The target was a putative transcriptional regulator from Gynuella sunshinyii.

Target sequence: MRKQLPDNIHLNIFPLPPVLSQQQFSEYVGVSSDTVRGWVEQRTLPTIKIGRQRYINIVGLTDALNNGKSRFCKGDYKS

Starting antibody Fv, numbered sequentially along each chain: VH: QVQLQESGPGLVKPSETLSLTCSVSGGSIRDYRWTWIRQPPGKGLEWVGYIYYSGTAEYNPSLKSRITISVAPSKNHFSLELTSMTAADTAVYYCARPKAPLTGGLEYWGQGTLVTVSS VL: DIVMTQSPVSLPVTPGEPASISCNSSQSLFGYFNLNYLDWYLQKPGQSPKLMIYLASNRAFGVPDRFSGSGSGTDFTLKISRVEAEDVGVYYCMQSVEPPYTFGPGTRVDIK

Predicted complex (target, then binder):
Amino acid sequence: MRKQLPDNIHLNIFPLPPVLSQQQFSEYVGVSSDTVRGWVEQRTLPTIKIGRQRYINIVGLTDALNNGKSRFCKGDYKS
Amino acid sequence: QVQLQESGPGLVKPSETLSLTCSVSGGSIRDYRWTWIRQPPGKGLEWVGYIYYSGTAEYNPSLKSRITISVAPSKNHFSLELTSMTAADTAVYYCARPKAPLTGGLEYWGQGTLVTVSS
Amino acid sequence: DIVMTQSPVSLPVTPGEPASISCNSSQSLFGYFNLNYLDWYLQKPGQSPKLMIYLASNRAFGVPDRFSGSGSGTDFTLKISRVEAEDVGVYYCMQSVEPPYTFGPGTRVDIK
């Protein structure tokens, strides 16, 4: 059987909250929070706005990964 | 500061089982791929496998039938058992932790423990 | 398994001069979030490996800015802009895009 997800993403191995702050997400991925902010501003990742803050939409991200999305590009999540 | 320390025997007889423990201090044994690496004397590095605290593990296929990695969260330890040891298994064994949960870049390493297989 | 190769095998250097090490993989290391899951380690004599560069181009904590990583896909380079005596050792690349994680065979950097 072909593996659907690369090992460097282990969302199915331990539970994550359905949303994460940009800081929390940067800590899980191992990049700077400025990098994650850039991804959010460029609509590279699925996000959800709760109040005035944008959070990483872990449910949307997991769905994309499970459907085989491996490249996340600027503007992929434009509304 | 997160620190890792390997412990276990330095000498193992052929066909016997190696058992190593990595003690983790300065941090919790959660949310990471807790990793074993080995290095035969004078040779390169070989990834042995990793475990999440949940018990889910990945093993190098070259060792898969002989290896068990386990975690003891209450003791903040994880362990390696490698059965049917041969001279080819003589190596320095390192435990390591990645920089972040979703990346494999190994930022924290133990000092390593030499395991010699000899009769 | 993803096969990792490195060149050169041995790199004699003069302090103050630049150095460059290549790492190649048999498959693309490009993974999620447009990141390349390629890491570089330095192992000094008698020591554990030390993470130098992660995700192809990010310097690890405490690594001097004379070290830089570049590349994507299957071709990666570690550069030292001005080699110092403390940079001597064996440099390994490692892929962490899929198990089994695999290391390159190493490049020995020594002072001439």
């Amino acid at each position: 059987m072909r593996k659907q997800l690369p090992d460097n993403i282990h969302l199915n191995i331990f539970p994550l909250p359905p949303v994460l702050s940009q800081q929390q997400f940067s800590e899980y991925v191992g990049v700077s929070s400025d990098t994650v902010r850039g991804w959010v501003e460029q609509r590279t990742l699925p996000t959800i706005k709760i109040g005035r803050q944008r959070y990483i939409n872990i449910v949307g991200l997991t769905d994309a990964l499970n459907n085989g999305k491996s490249r996340f590009c600027k503007g992929d999540y434009k509304s | 500061q997160v620190q890792l320390q390997e412990s276990g025997p330095g000498l193992v007889k052929p066909s016997e089982t190696l058992s190593l423990t990595c003690s983790v201090s300065g941090g919790s044994i959660r949310d990471y791929r807790w990793t074993w690496i080995r290095q035969p004397p004078g040779k390169g590095l070989e990834w042995v496998g990793y475990i999440y605290y949940s018990g889910t593990a990945e093993y190098n296929p070259s060792l898969k039938s002989r290896i068990t990695i386990s975690v003891a969260p209450s003791k903040n330890h994880f362990s390696l058992e490698l059965t049917s040891m041969t001279a080819a298994d003589t190596a320095v064994y390192y435990c390591a932790r990645p920089k972040a949960p979703l990346t494999g870049g190994l930022e924290y390493w133990g000092q390593g423990t030499l395991v010699t297989v000899s009769s | 398994d993803i096969v990792m190769t490195q060149s050169p095998v041995s790199l004699p250097v003069t302090p103050g001069e630049p150095a460059s090490i290549s790492c190649n993989s048999s498959q693309s290391l490009f993974g999620y979030f447009n990141l390349n899951y390629l890491d570089w380690y330095l192992q000094k004599p008698g020591q554990s490996p030390k993470l130098m560069i992660y995700l192809a181009s990010n310097r690890a904590f405490g690594v001097p800015d004379r070290f830089s990583g570049s590349g994507s896909g299957t071709d990666f380079t570690l550069k030292i802009s001005r080699v110092e005596a403390e940079d001597v050792g064996v440099y390994y690349c490692m892929q962490s895009v899929e198990p089994p994680y695999t290391f390159g065979p190493g490049t020995r950097v020594d002072i001439k």

All structures and binding effects described here were predicted, and none of the antibodies was made or tested.

The first candidate carried heavy-chain Y52F, which removed the hydroxyl from a CDR-H2 tyrosine lying against target His10, Ile13 and Phe14. Predicted binding was about the same, and the change was not kept. The phenylalanine still met His10 and Ile13, though no longer Phe14, suggesting that the hydroxyl added little here.

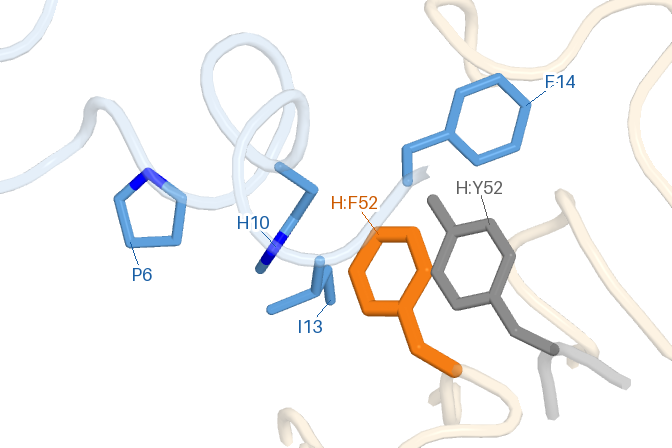
Heavy-chain Y52F with target His10, Ile13 and Phe14, showing the old side chain in gray, the new in orange and the target in blue. Throughout, dashed lines are the polar contacts of just the one model drawn; the text counts only contacts that most of the models share.

The next combined heavy-chain Y52F and A100S with light-chain V97I. The alanine had grazed target residues Glu27 to Gly30, and the valine had formed a backbone hydrogen bond with target Asp7. This candidate scored below the starting design. Its pose was uncertain, but since Y52F alone had been neutral, the other changes or the combination were probably responsible.

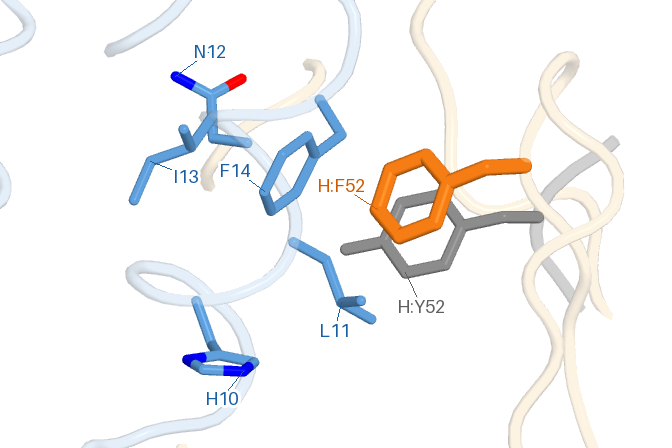
Heavy-chain Y52F beside target His10, Ile13 and Phe14.

Light-chain F33G removed a CDR-L1 ring that sat among target Ile9, Phe25, Val29, Trp39, Leu45, Leu61 and Phe72. Computed binding went down, and no reliable pose emerged. Glycine presumably left this hydrophobic pocket empty and may also have loosened the loop.

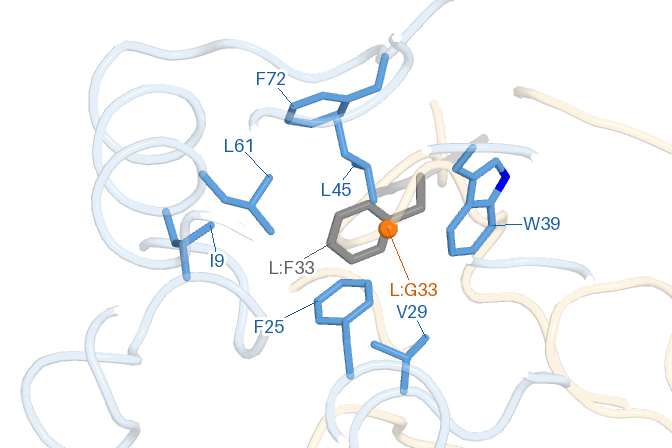
Light-chain F33G with target Ile9, Phe25, Trp39 and Phe72.

Heavy-chain R33K and L102W were then made together. The arginine had formed a salt bridge with target Asp7 and a hydrogen bond to the backbone of Asn8, while the CDR-H3 leucine had rested on target Tyr28 and Val29. Predicted affinity increased, making this the best design so far. The tryptophan kept the leucine's contacts, including a backbone hydrogen bond with Tyr28, and also reached target Ile9, Leu11, Leu16 and Phe25. The lysine merely lay against Asn8, and light-chain Tyr37 lost its hydrogen bond to that residue. Burial of the larger ring plausibly outweighed these polar losses, although neither change was tried alone.

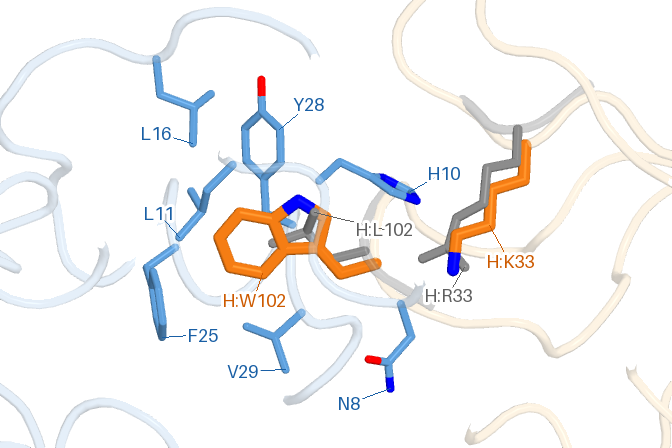
Heavy-chain L102W and R33K with target Asn8, Leu11, Leu16, Phe25 and Tyr28.

On this new background, heavy-chain Y50I was joined by light-chain G31R and Y37T. The heavy-chain tyrosine had hydrogen-bonded to target Asp7, the glycine had brushed target Ser70, and the light-chain tyrosine had touched target Asn8. The result was a far poorer predicted binder, with no dependable pose. Shrinking both aromatic residues or crowding the glycine's position could have contributed.

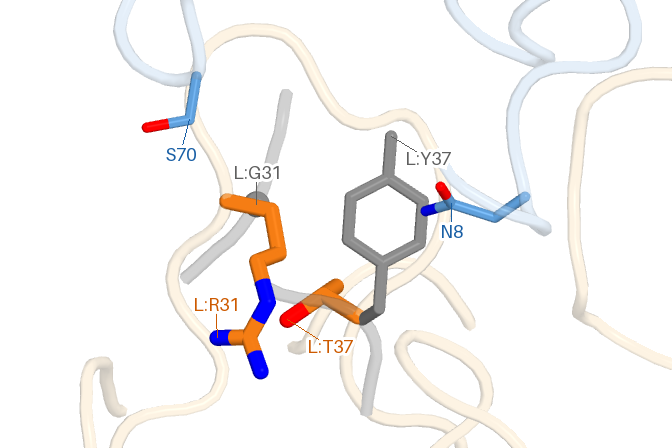
Light-chain Y37T and G31R, overlaid on the earlier pose, with target Asn8 and Ser70.

Another candidate paired heavy-chain Y52F, at a tyrosine now hydrogen-bonded to target His10, with light-chain F33T, at the pocket-filling ring. Predicted binding was much weaker, and the antibody could not be placed with confidence. A small, polar threonine seemed ill suited to the pocket, though the missing tyrosine hydroxyl may also have mattered.

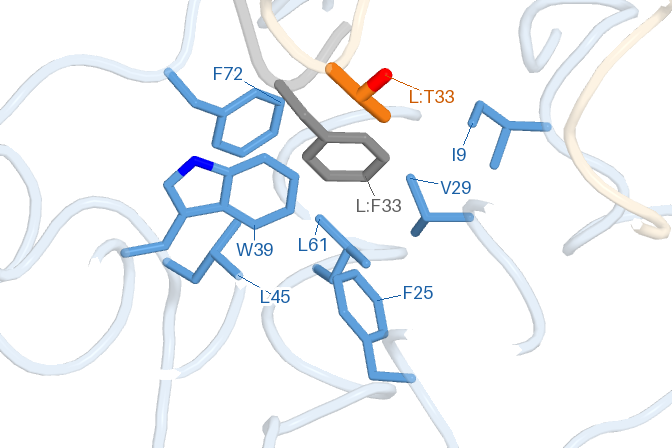
Light-chain F33T, overlaid on the earlier pose, with target Phe25, Val29, Trp39 and Phe72.

Heavy-chain K33N altered the lysine lying against target Asn8, and light-chain Y54H altered a framework residue only just in reach of target Gly30. Computed binding went down sharply, leaving no trustworthy pose. The modest original contacts did not explain so large a fall.

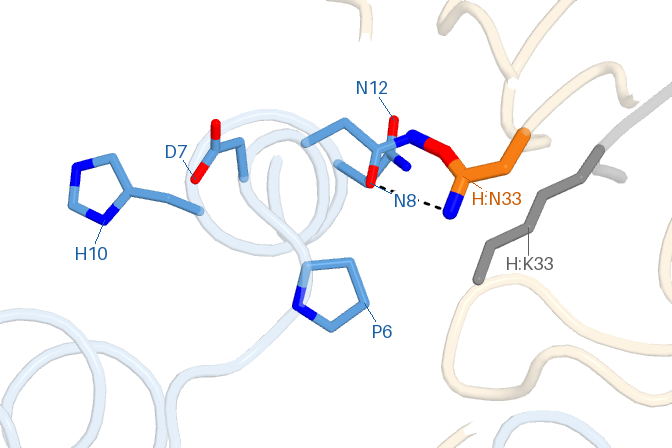
Heavy-chain K33N near target Asp7, Asn8 and His10.

Heavy-chain P101F, at a proline resting on target Tyr28, came next with light-chain F33I in the pocket and Y54T near target Gly30. The candidate scored far below the best design so far and had no settled pose. Isoleucine may have filled the pocket poorly, and losing the proline may have reshaped CDR-H3.

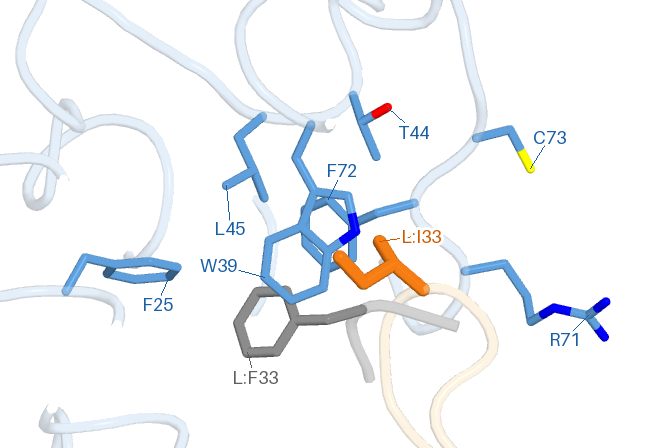
Light-chain F33I, overlaid on the earlier pose, with target Phe25, Trp39, Leu45 and Phe72.

Light-chain F33V changed only the residue enclosed by target Phe25, Trp39 and their neighbors. Predicted affinity decreased steeply, again without a reliable pose. Taken with the earlier replacements, this suggested that hydrophobicity alone was insufficient and that the pocket needed the size and flat shape of the ring.

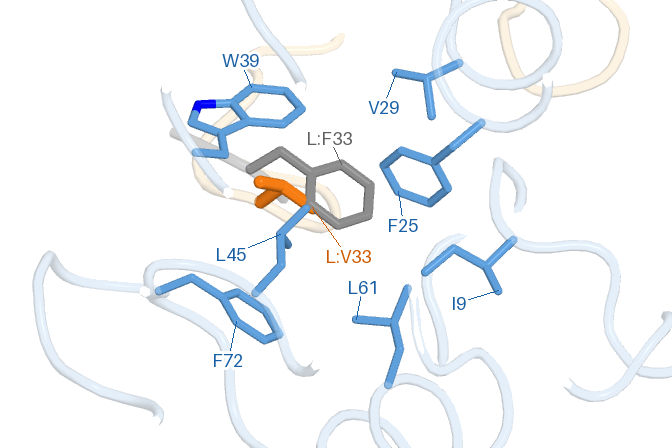
Light-chain F33V with target Phe25, Val29, Trp39 and Leu61.

Light-chain F30L, Y32V and L55F formed the next candidate. The phenylalanine had lain against target Arg71, the tyrosine against target Pro6, Ile9, Leu65 and Ser70, and the leucine at the fringe of target Val29, Gly30 and Val31. Predicted binding was stronger, and all three changes were carried forward. The new leucine made no steady contact, the valine met Pro6, Ile9 and Phe72, and the new CDR-L2 phenylalanine settled onto Gly30 and Val31. Heavy-chain Lys33 also gained a salt bridge with target Asp7. A ring covering the exposed surface at a glycine was a plausible benefit, as was a less bulky CDR-L1, but their shares could not be separated.

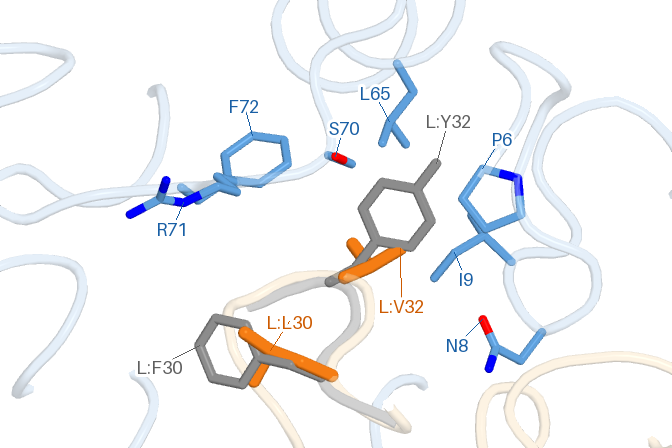
Light-chain Y32V and F30L with target Pro6, Ile9, Arg71 and Phe72.

Heavy-chain P101I, at the contact with target Tyr28, was then combined with light-chain V32Y and F55V, at the contacts just formed around target Pro6 and Gly30. Computed binding went far down, and the pose became uncertain. The candidate had given up both the proline's rigidity and the ring over Gly30, either of which might have been costly.

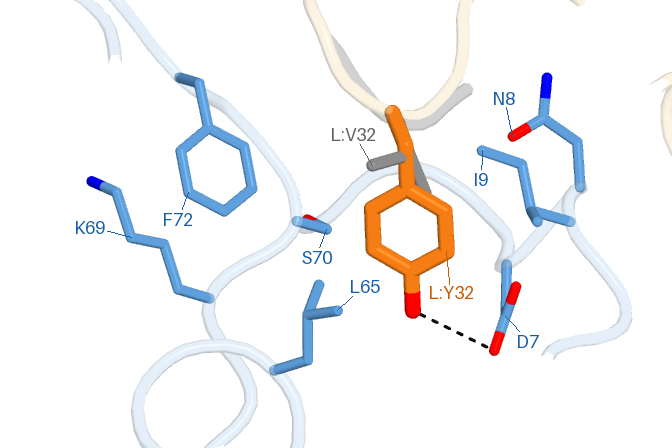
Light-chain V32Y near target Ile9, Leu65, Ser70 and Phe72.

Heavy-chain K33L replaced the lysine that now bonded to both the side chain and backbone of target Asp7. It gave a poorer predicted binder. The leucine touched target Phe14 instead, while heavy-chain Tyr52 and Trp102 lost packing against target His10 and Asn8, respectively. A long, positively charged side chain apparently suited this polar stretch better.

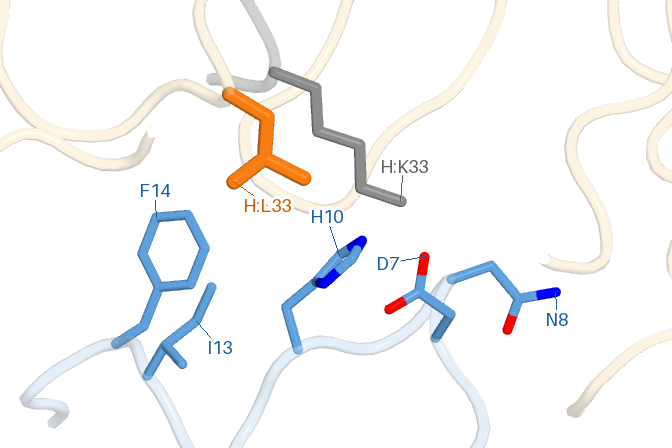
Heavy-chain K33L with target Asp7, Asn8 and Phe14.

Heavy-chain Y50K and P101N were tried with light-chain L35V, at residues that had contacted target Asp7, Tyr28, and Val31 with Trp39, respectively. Predicted affinity decreased greatly, and no convincing pose remained. Weakened nonpolar packing was a possible cause, but no single change could be blamed.

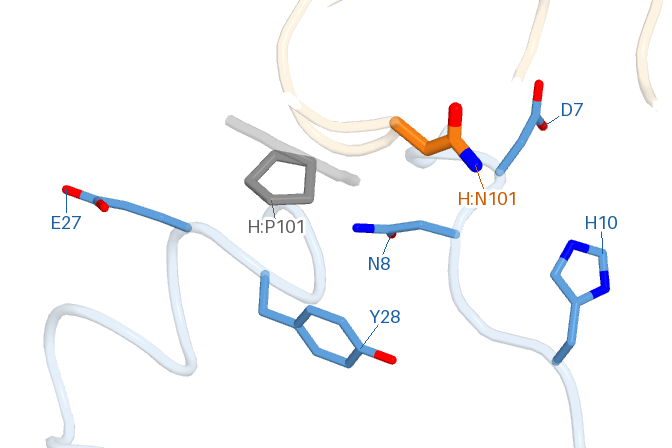
Heavy-chain P101N near target Glu27 and Tyr28.

Light-chain L35Y enlarged the leucine lying against target Val31 and Trp39, and light-chain E98L replaced a glutamate with no steady target contact. The pair scored well below the best design so far, with an unresolved pose. Tyrosine may have been too bulky for the site, although an indirect effect of losing the glutamate remained possible.

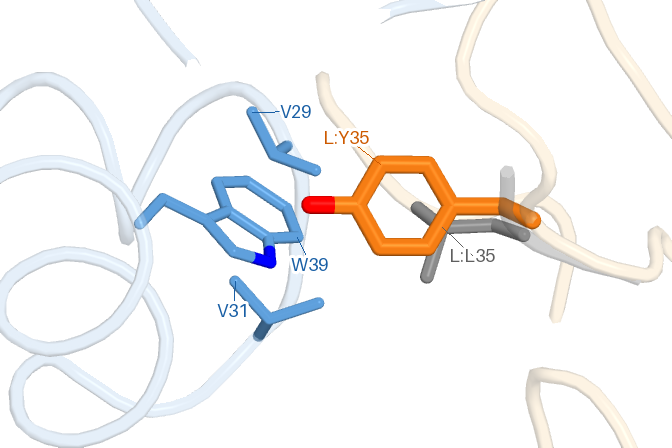
Light-chain L35Y, overlaid on the earlier pose, with target Val29, Val31 and Trp39.

Heavy-chain Y52W changed the ring against target His10, Ile13 and Phe14, and light-chain N34L changed an asparagine hydrogen-bonded to the backbone of target Phe72. Predicted binding was far weaker. Without a reliable pose, crowding by the tryptophan and a poor fit of leucine in CDR-L1 were both only conjectures.

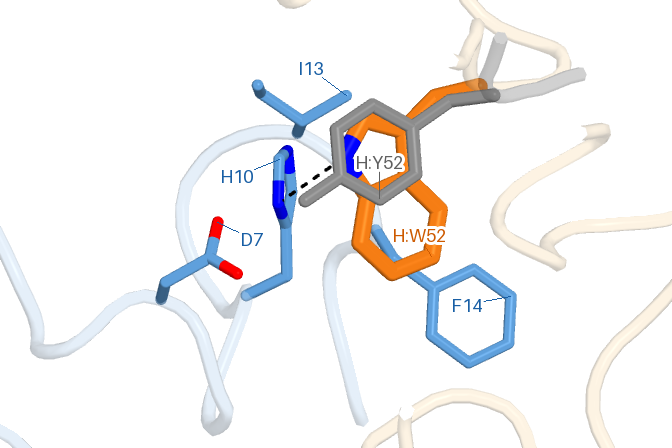
Heavy-chain Y52W with target His10, Ile13 and Phe14.

Heavy-chain S54E lengthened a CDR-H2 residue that had scarcely reached target Ile13. Computed binding went up, and the change was kept. The glutamate lay against target Ile13 and Phe14, heavy-chain Asp31 gained hydrogen bonds to target His10 and Tyr28, and heavy-chain Trp102 reached target Leu61. Heavy-chain Lys33 lost its salt bridge with target Asp7, but heavy-chain Glu58 also ceased to sit near that like charge. The benefit probably came from added reach and a small shift across the interface, since the glutamate formed no ion pair with the target.

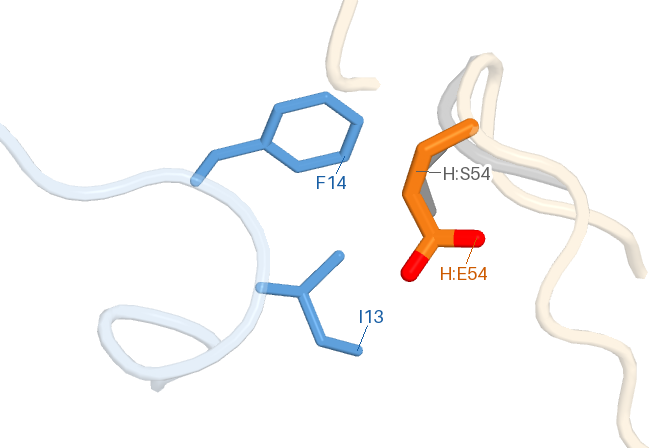
Heavy-chain S54E with target Ile13 and Phe14.

Heavy-chain Y50H and G105S were next combined with light-chain N34G. The tyrosine had hydrogen-bonded to target Asp7 and the asparagine to the backbone of target Phe72, whereas the glycine had made no steady contact. This candidate was a better predicted binder and became the best design so far. The histidine and serine had no steady target contacts, and the new glycine only skimmed target Arg71. However, light-chain Gly31 gained a backbone hydrogen bond to Arg71, light-chain Val32 reached target Leu65, and heavy-chain Lys33 returned to target Asn8. Hydrogen bonds from heavy-chain Asp31 to target His10 and from light-chain Tyr101 to Asp7 were lost. Glycine may have let CDR-L1 settle more closely, though it was not tested alone.

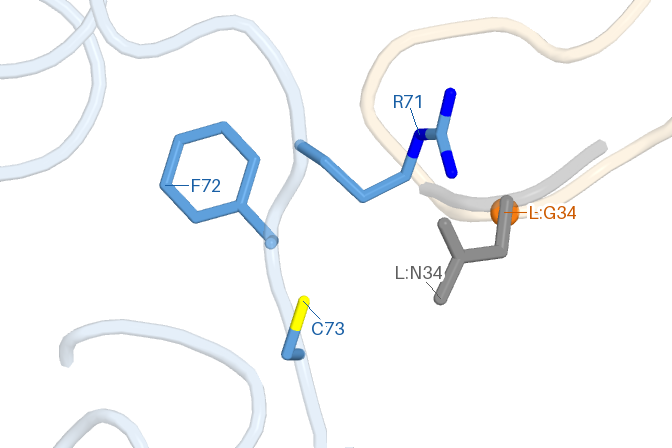
Light-chain N34G beside target Arg71, Phe72 and Cys73.

Light-chain L35V, this time alone, shortened the side chain touching target Val31 and Trp39. Predicted affinity decreased markedly. The valine kept Trp39 but lost Val31, light-chain Val32 exchanged target Leu65 for Ile9, and heavy-chain Lys33 left target Asn8. Leucine's length appeared necessary to span this site.

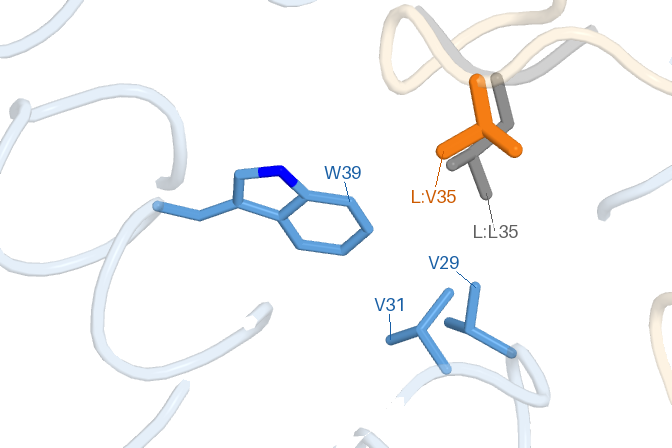
Light-chain L35V with target Val29, Val31 and Trp39.

The best design overall therefore carried heavy-chain R33K, Y50H, S54E, L102W and G105S, together with light-chain F30L, Y32V, N34G and L55F. It scored far above the starting design and had a confidently predicted interface.

Final sequence: VH: QVQLQESGPGLVKPSETLSLTCSVSGGSIRDYKWTWIRQPPGKGLEWVGHIYYEGTAEYNPSLKSRITISVAPSKNHFSLELTSMTAADTAVYYCARPKAPWTGSLEYWGQGTLVTVSS VL: DIVMTQSPVSLPVTPGEPASISCNSSQSLLGVFGLNYLDWYLQKPGQSPKLMIYFASNRAFGVPDRFSGSGSGTDFTLKISRVEAEDVGVYYCMQSVEPPYTFGPGTRVDIK

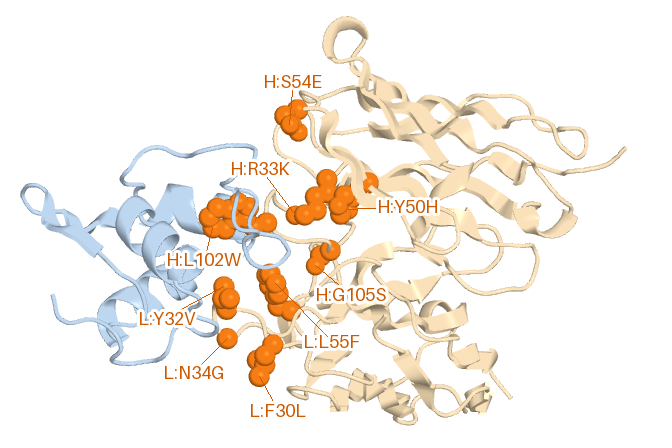
The final complex, with the target in pale blue, the antibody in pale orange and side chains differing from the start as orange spheres.

Overall, the predictions favored close filling of the target's hydrophobic surface. Light-chain Phe33 occupied the pocket around target Phe25, Trp39 and Phe72, light-chain Leu35 spanned target Val31 and Trp39, and heavy-chain Trp102 covered the patch from target Leu11 to Tyr28. At the edges, the preferred designs had a light-chain ring at position 55 over target Gly30, compact light-chain residues at 32 and 34, and an aromatic heavy-chain residue at 52 with glutamate at 54 against target Ile13 and Phe14. Lysine was favored over leucine at heavy-chain position 33, yet individual bonds to target Asp7 appeared expendable. The predictions argued most clearly against shrinking light-chain Phe33 or Leu35, and more tentatively against replacing heavy-chain Pro101, which was only ever changed alongside other residues.